Mutations in a nanobody designed against a DUF1902 domain-containing protein

Target, the DUF1902 domain-containing protein: MERLVNIHIEKLSEGLYLATSEEVPGLVAQGRTVAEAVEIARDVIRKLLEAREERQNTAVKFLPLPNSFDYSLIIGS

Starting nanobody, numbered sequentially along the chain: QVQLVESGGGSVQAGGSLRLSCAASGSTISDLIMAWFRQAPGKGREGVAVIFAKTLYADAVKGRFTISQDNAKNTLYLQMNSLKPEDTAMYYCAARDRSDRGVSWNDEDFWDYWGQGTQVTVSS

Predicted starting complex, target first:
Amino acid sequence: MERLVNIHIEKLSEGLYLATSEEVPGLVAQGRTVAEAVEIARDVIRKLLEAREERQNTAVKFLPLPNSFDYSLIIGS
Amino acid sequence: QVQLVESGGGSVQAGGSLRLSCAASGSTISDLIMAWFRQAPGKGREGVAVIFAKTLYADAVKGRFTISQDNAKNTLYLQMNSLKPEDTAMYYCAARDRSDRGVSWNDEDFWDYWGQGTQVTVSS
Repeated sequence: MERLVNIHIEKLSEGLYLATSEEVPGLVAQGRTVAEAVEIARDVIRKLLEAREERQNTAVKFLPLPNSFDYSLIIGS
Repeated sequence: QVQLVESGGGSVQAGGSLRLSCAASGSTISDLIMAWFRQAPGKGREGVAVIFAKTLYADAVKGRFTISQDNAKNTLYLQMNSLKPEDTAMYYCAARDRSDRGVSWNDEDFWDYWGQGTQVTVSS
């Protein structure tokens, strides 16, 4: 089941991008593009959810997808 | 293989200061993401501080502890000021390959390399 996680993106002085989340307080992911930072963040969150399910340890609740919503797609060259 | 060795622990009265060191070998610390964890008796390991894209701290230590690293000495530091009895714990240095580029920093399951720990005891 897909769930929503809000990601905060910050551009670093080096031209890299930092992804963090108030919903996943330990998350820190860095990428050369926003898309890369988001993909790394997704991978970290997936691994965290898998580990917590094995331990039956739940610290974060994510929202289900709404039936309809706007989605901003980041594209580049 | 990365090896981490902590030092600098000891006993101190409340309000005192200590500086922990973590000497790394087998890799250059600039190629690592590094953090400090601690474990009080009967409790799990908890994240204290991390150096990565940002320097982050557990709420309980903000303003009192400072994480830093010296790449020339291949050493990570934790400066601990205004120590309290609740800071009493075994302190561990932890590392992860920087090429992974992401971490849930305060979760011990995300760290690949660990030191043996150094004890910090704060008496009232």

All structures and binding effects described here are computed, and none has been measured.

1. Once R to T at position 101 and N to Q at position 106 are in the sequence, predicted affinity is lower, and the parent sequence stands. In CDR3, R101 makes a salt bridge with target E36, packs against target I40 and shares a backbone hydrogen bond with target Q30, while N106 only grazes target G26. The variant cannot be placed reliably on the target. Losing the salt bridge is a plausible cause, although the mutations are not separated.

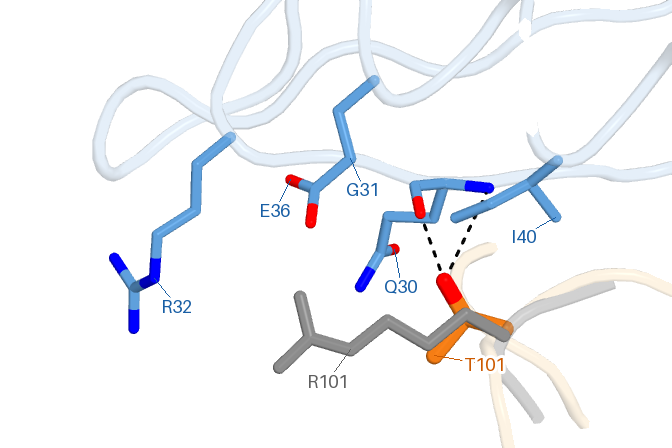
R to T at binder position 101 near target Q30, R32, E36 and I40, with the old side chain gray, the new one orange and target residues blue. Here and below, any dashes link polar atoms that lie close in one sampled model; only those that persist from model to model count as bonds in the text.

2. For D to N at position 107, the prediction is an improvement, and this design becomes the parent sequence. D107 in CDR3 rests against L48 on a target helix. N107 hardly reaches that leucine, which binder S104 now contacts. Removing a charge beside a hydrophobic side chain may reduce the cost of excluding water.

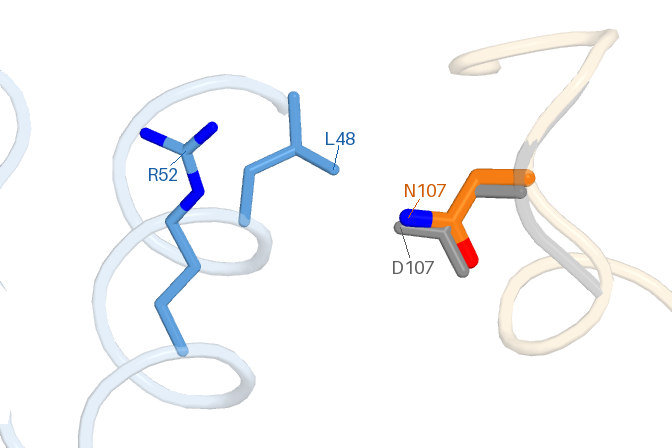
D to N at binder position 107, with target L48 and R52.

3. Versus the parent sequence, a design with A to G at position 53 and S to M at position 104 is predicted to bind better, and both mutations are carried forward. Where S104 meets only target L48, the long, flexible methionine reaches a largely hydrophobic patch of target V24, G26, L27, V44 and L48. In CDR2, A53 packs against target Q30, whereas glycine merely brushes it and target L12. Binder F52 and W105 also gain contact with target A29 and V28, respectively. Neither mutation can be credited alone.

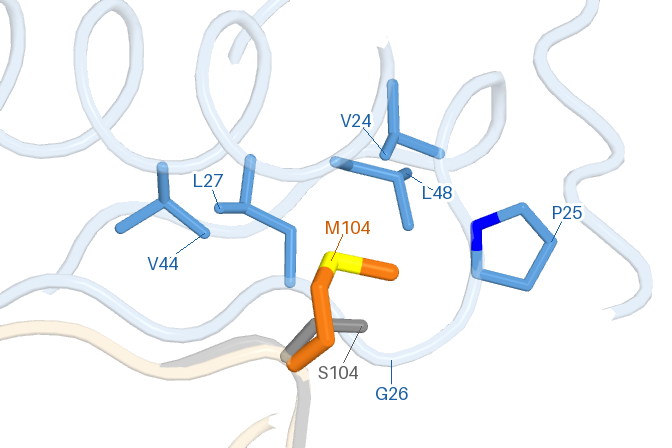
S to M at binder position 104, with target V24, G26, L27, V44 and L48.

4. Given R to Q at position 96, the variant is expected roughly to equal the parent sequence in binding, and it is not retained. R96 in CDR3 lies near the like charge of target K47, while glutamine makes no lasting contact. Relieving this apparent repulsion brings no clear benefit, perhaps because water already screens the charges.

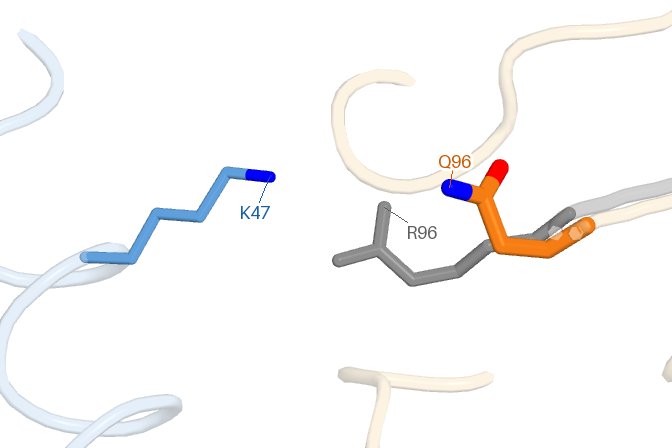
R to Q at binder position 96, with target K47.

5. Against the parent sequence, the variant with D to H at position 109 about ties on predicted affinity, so aspartate stays. This CDR3 residue forms a salt bridge with target R55 in the starting design, but in the current parent it only skims target Q56. Histidine has no persistent partner, suggesting that the position contributes little here.

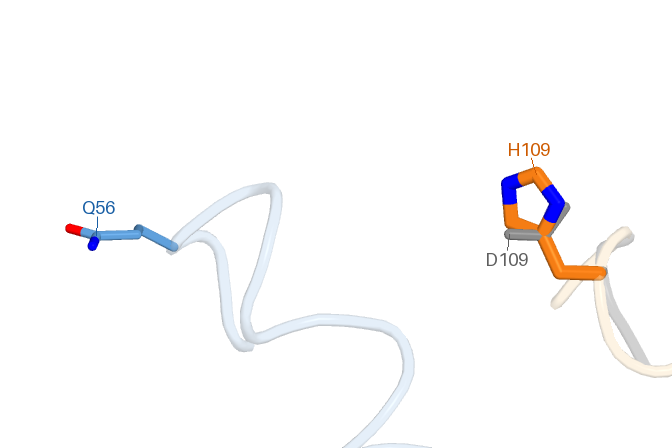
D to H at binder position 109, with target Q56.

6. Relative to the parent sequence, G to Y at position 53 with L to F at position 56 makes the nanobody a better predicted binder, and this becomes the new parent. Unlike glycine, tyrosine lies across L12, L16, L18 and Q30 on the target's strands. F56 packs against target T20 and V28, where leucine only grazes V28. Binder K54 gains packing with target E10, while the contacts recently acquired by binder F52 and W105 disappear. Broad aromatic rings probably suit this leucine-rich surface, though the gain belongs to the pair.

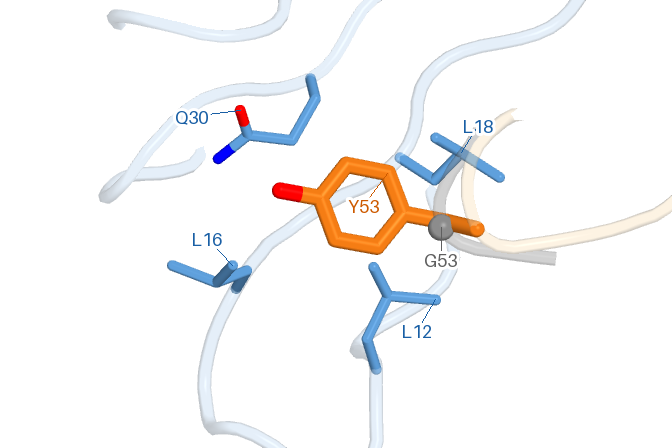
G to Y at binder position 53, with target L12, L16, L18 and Q30.

7. With F to I at position 110 in the sequence, affinity is predicted to fall, and the mutation is dropped. F110 in CDR3 covers V44, K47 and L48 on the target helix, but isoleucine keeps only K47. Binder N107 and D109 pick up contacts with target L48 and A51. These apparently do not compensate for the ring in this design.

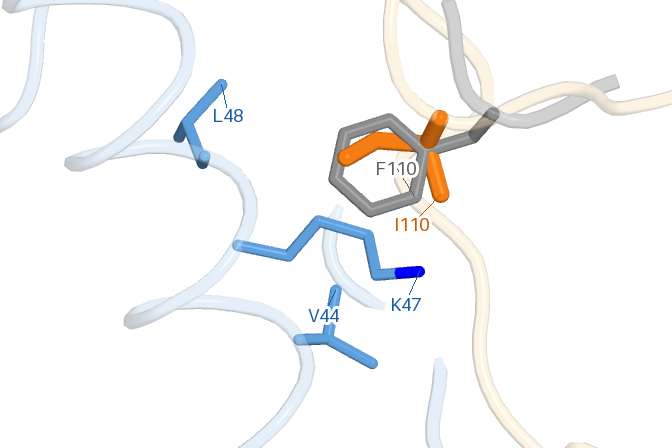
F to I at binder position 110, with target V44, K47 and L48.

8. In summary, V to Y at position 103 with N to K at position 106 is a predicted setback, and neither is kept. Y103 preserves the backbone hydrogen bond to target V28 and adds packing there, while K106, like asparagine, scarcely meets target P25 and G26. In CDR2, F52 loses target V28, and Y53 exchanges target L18 for E14. The bulkier residue at 103 may displace CDR2, but an effect of the lysine cannot be excluded.

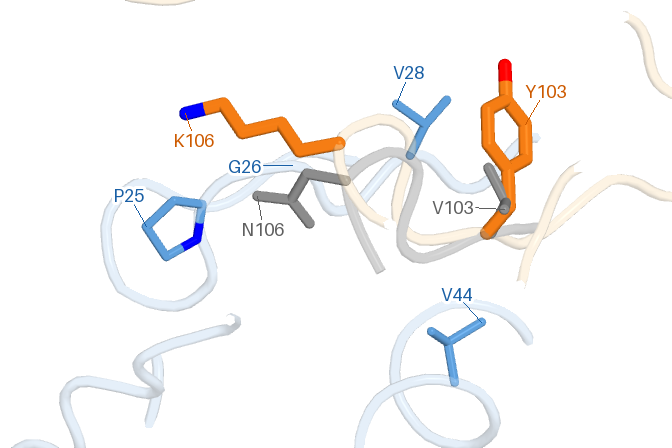
V to Y at binder position 103 and N to K at 106, with target P25, G26, V28 and V44.

9. Compared with the parent sequence, Y to F at position 53 is predicted to bind about equally well, and tyrosine remains. Phenylalanine covers the same target residues, L12, L16, L18 and Q30. The hydroxyl group therefore seems dispensable, with the ring providing the useful surface.

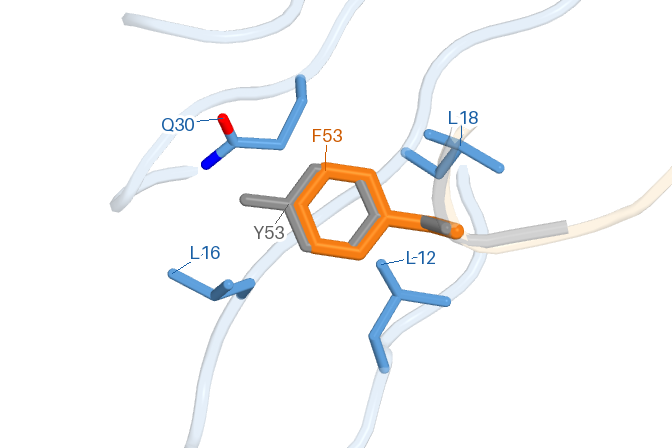
Y to F at binder position 53, with target L12, L16, L18 and Q30.

10. Given V to P at position 103, the variant is expected to fall far short of the parent sequence in binding, and it is discarded. A backbone hydrogen bond with target V28 persists, but binder M104 loses target L48, and binder F52 replaces Y53 against target L18. These shifts hardly explain so large a drop. Proline restricts the backbone and lacks an amide hydrogen, so it may fit poorly where CDR3 runs alongside a target strand.

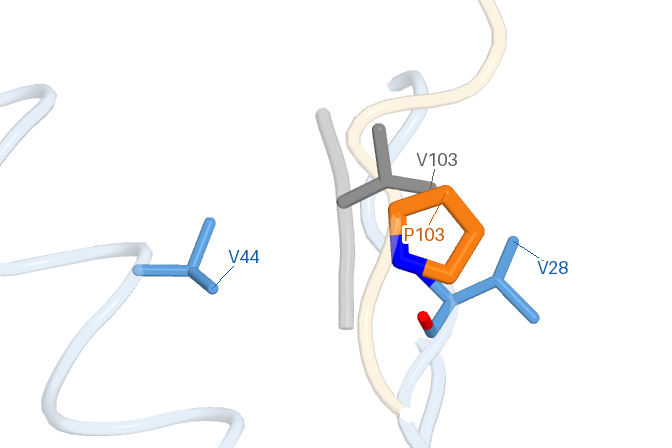
V to P at binder position 103, with target V28 and V44.

11. Against the parent sequence, the design with G to W at position 102 and N to F at position 106 is about level on predicted affinity, and it is not adopted. Tryptophan packs against target A29, I40, V44 and K47, where glycine makes only glancing contact, and F106 settles against target P25 and G26. However, binder F110 loses target V44 and binder F56 loses target T20. The new packing may simply be offset by what it displaces.

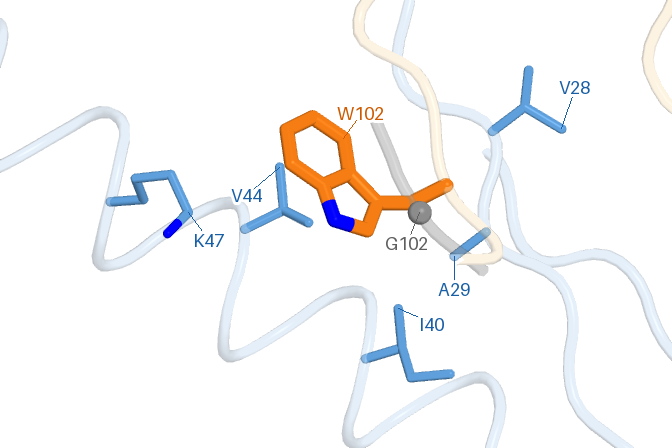
G to W at binder position 102, with target A29, I40, V44 and K47.

12. Relative to the parent sequence, R to D at position 101 yields a poorer predicted binder, so arginine is kept. The backbone bond to target Q30 and packing against target I40 survive, but the salt bridge with target E36 becomes a meeting of negative charges. Escaping the like charge of target R32 apparently does not make up for this. As in design 1, removing the partner of E36 accompanies a decline.

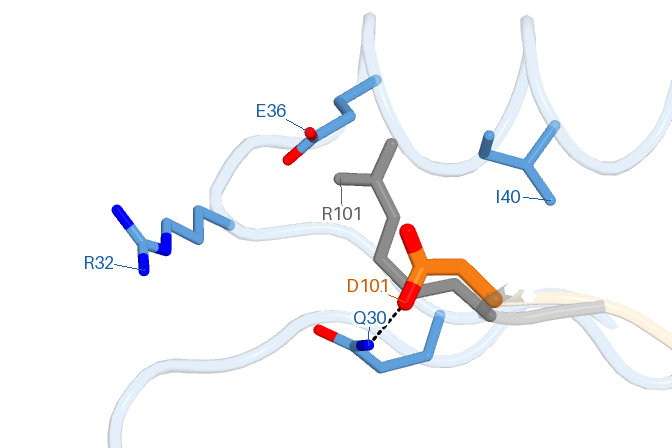
R to D at binder position 101, with target Q30, R32, E36 and I40.

13. Once Y to R at position 53 and N to H at position 106 are introduced, computed affinity is lower, and the parent sequence is unchanged. Arginine retains the tyrosine's contacts and adds a salt bridge with target E14 and a hydrogen bond to target Q30. H106 packs more closely than asparagine against target P25 and G26. The added contacts do not explain the loss. Placing a charge among leucines may be costly, but the histidine could also be responsible.

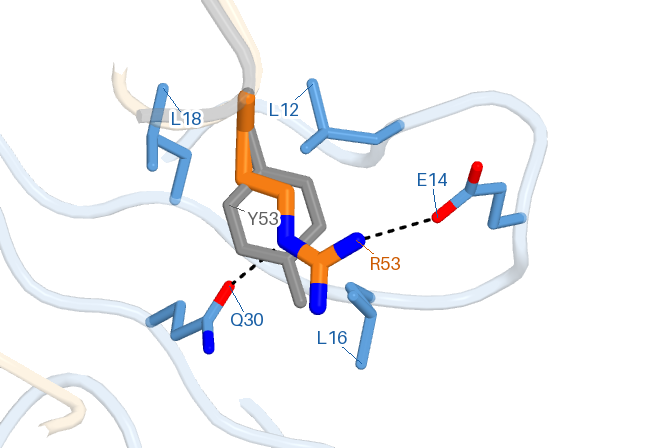
Y to R at binder position 53, with target L12, E14, L16, L18 and Q30.

14. For F to Y at position 52 with Y to H at position 53, the prediction is a setback, and both are set aside. Y52 keeps the phenylalanine's contacts with target V28 and Q30. The smaller histidine no longer reaches target L16, and binder K54 loses its packing against target E10. Both mutations add polarity over a largely hydrophobic surface, and either could be unfavorable.

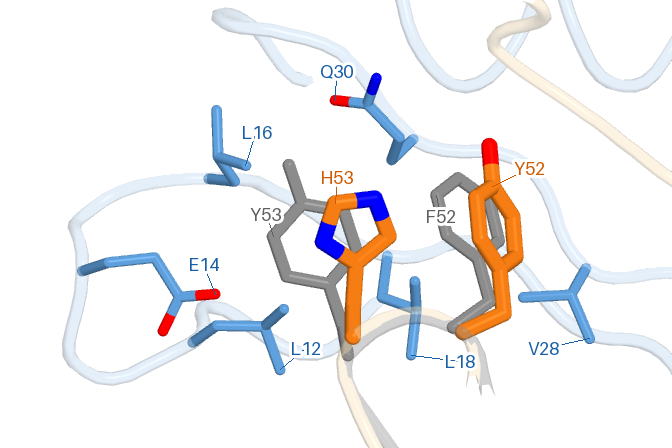
Y to H at binder position 53 and F to Y at 52, with target L12, L16, L18, V28 and Q30.

15. Versus the parent sequence, a design with F to L at position 56 and F to T at position 110 is predicted to bind about as well, and it is not taken forward. Leucine keeps target V28 but loses T20, and threonine gives up the target helix altogether. Binder F52 shifts from target Q30 to A29, binder Y53 hydrogen-bonds to Q30, and binder W105 regains target V28. These adjustments may compensate, but the contrast with design 7 is not clearly explained, and neither ring appears indispensable.

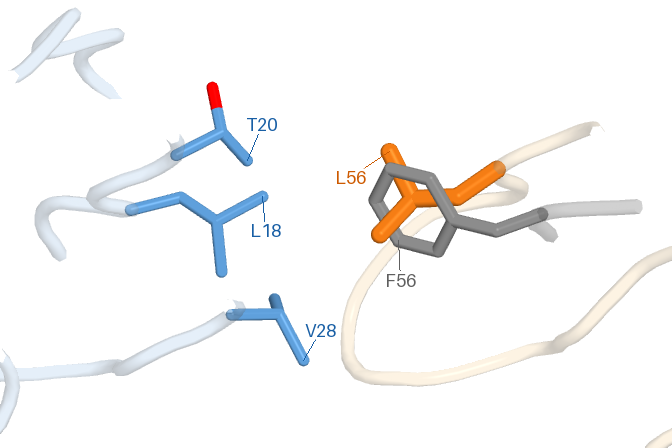
F to L at binder position 56, with target L18, T20 and V28.

16. Given W to Q at position 105 and N to Y at position 106, binding is expected to be far weaker than for the parent sequence, which is retained. Glutamine preserves the tryptophan's backbone bond and packing with target G26 and adds target V28, while Y106 packs on target P25 and G26. Binder Y53 and F56 lose target L18 and T20, respectively. Since another aromatic residue at 106 is tolerated in design 11, suspicion falls on losing tryptophan, which might support the shape of CDR3. The contacts alone do not account for the size of the drop.

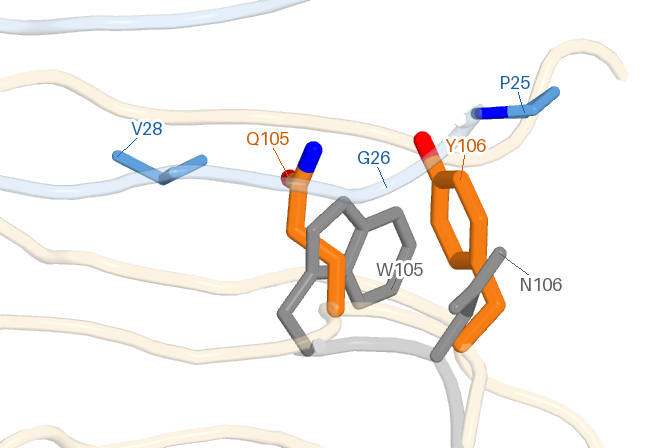
W to Q at binder position 105 and N to Y at 106, with target P25, G26 and V28.

17. Against the parent sequence, the variant with T to S at position 28 essentially ties on predicted affinity, and threonine stays. Neither residue at this CDR1 position makes sustained contact with the target, which is consistent with a neutral change.

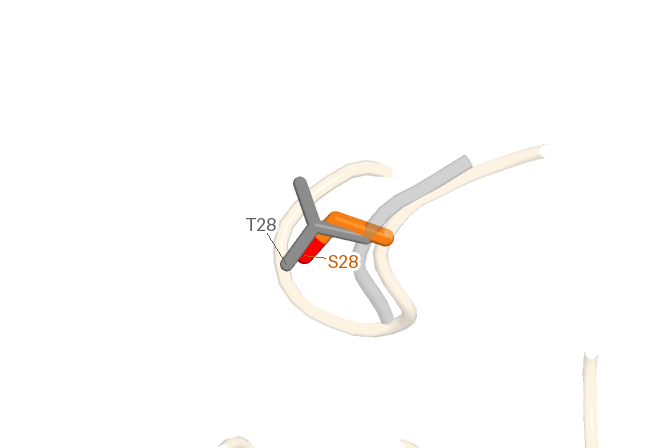
T to S at binder position 28, with no target residue near enough to be drawn.

18. Relative to the parent sequence, M to A at position 104 gives a roughly equivalent predicted binder, and methionine is kept. Alanine retains target L48 but gives up target V24, G26, L27 and V44. The contacts do not explain this tolerance, which cautions against attributing the gain in design 3 to the reach of methionine.

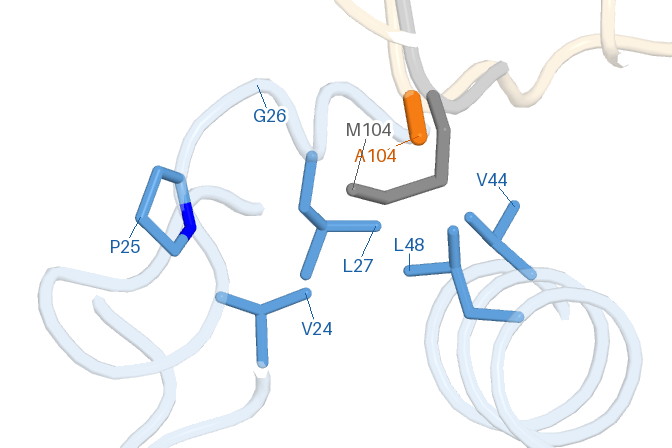
M to A at binder position 104, with target V24, G26, L27, V44 and L48.

The best sequence overall is design 6, which differs from the start by A to Y at position 53, L to F at 56, S to M at 104 and D to N at 107. It is predicted to bind far better than the starting nanobody, with moderate confidence in the modelled interface.

Final sequence: QVQLVESGGGSVQAGGSLRLSCAASGSTISDLIMAWFRQAPGKGREGVAVIFYKTFYADAVKGRFTISQDNAKNTLYLQMNSLKPEDTAMYYCAARDRSDRGVMWNNEDFWDYWGQGTQVTVSS

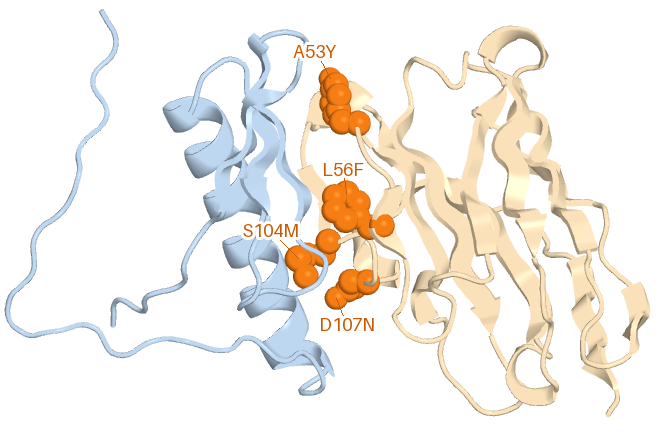
The final complex, with the target pale blue, the binder pale orange and side chains that differ from the start shown as orange spheres.

The predictions favor a binder whose CDR3 makes backbone hydrogen bonds from positions 101, 103 and 105 to target Q30, V28 and G26. Along this stretch they favor arginine at 101 opposite target E36, valine at 103 and, less certainly, tryptophan at 105. In CDR2, they favor tyrosine or phenylalanine at 53 over target L12, L16 and L18, accompanied by F52 and F56 against target V28. Binder K54 pairs with target E10, although its contribution is untested. Toward the target helix, neutral asparagine is preferred to aspartate at 107, and phenylalanine to isoleucine at 110. Position 104 accepts either methionine or alanine, and the charges at 96 and 109 seem to matter little.

The predictions most clearly disfavor proline at 103 and the combination of glutamine at 105 with tyrosine at 106. They also argue against an acidic residue at 101 and, on evidence from paired mutations only, against tyrosine at 103 or arginine or histidine at 53. Extra contacts do not by themselves raise predicted affinity, particularly when existing packing is lost to make room for them.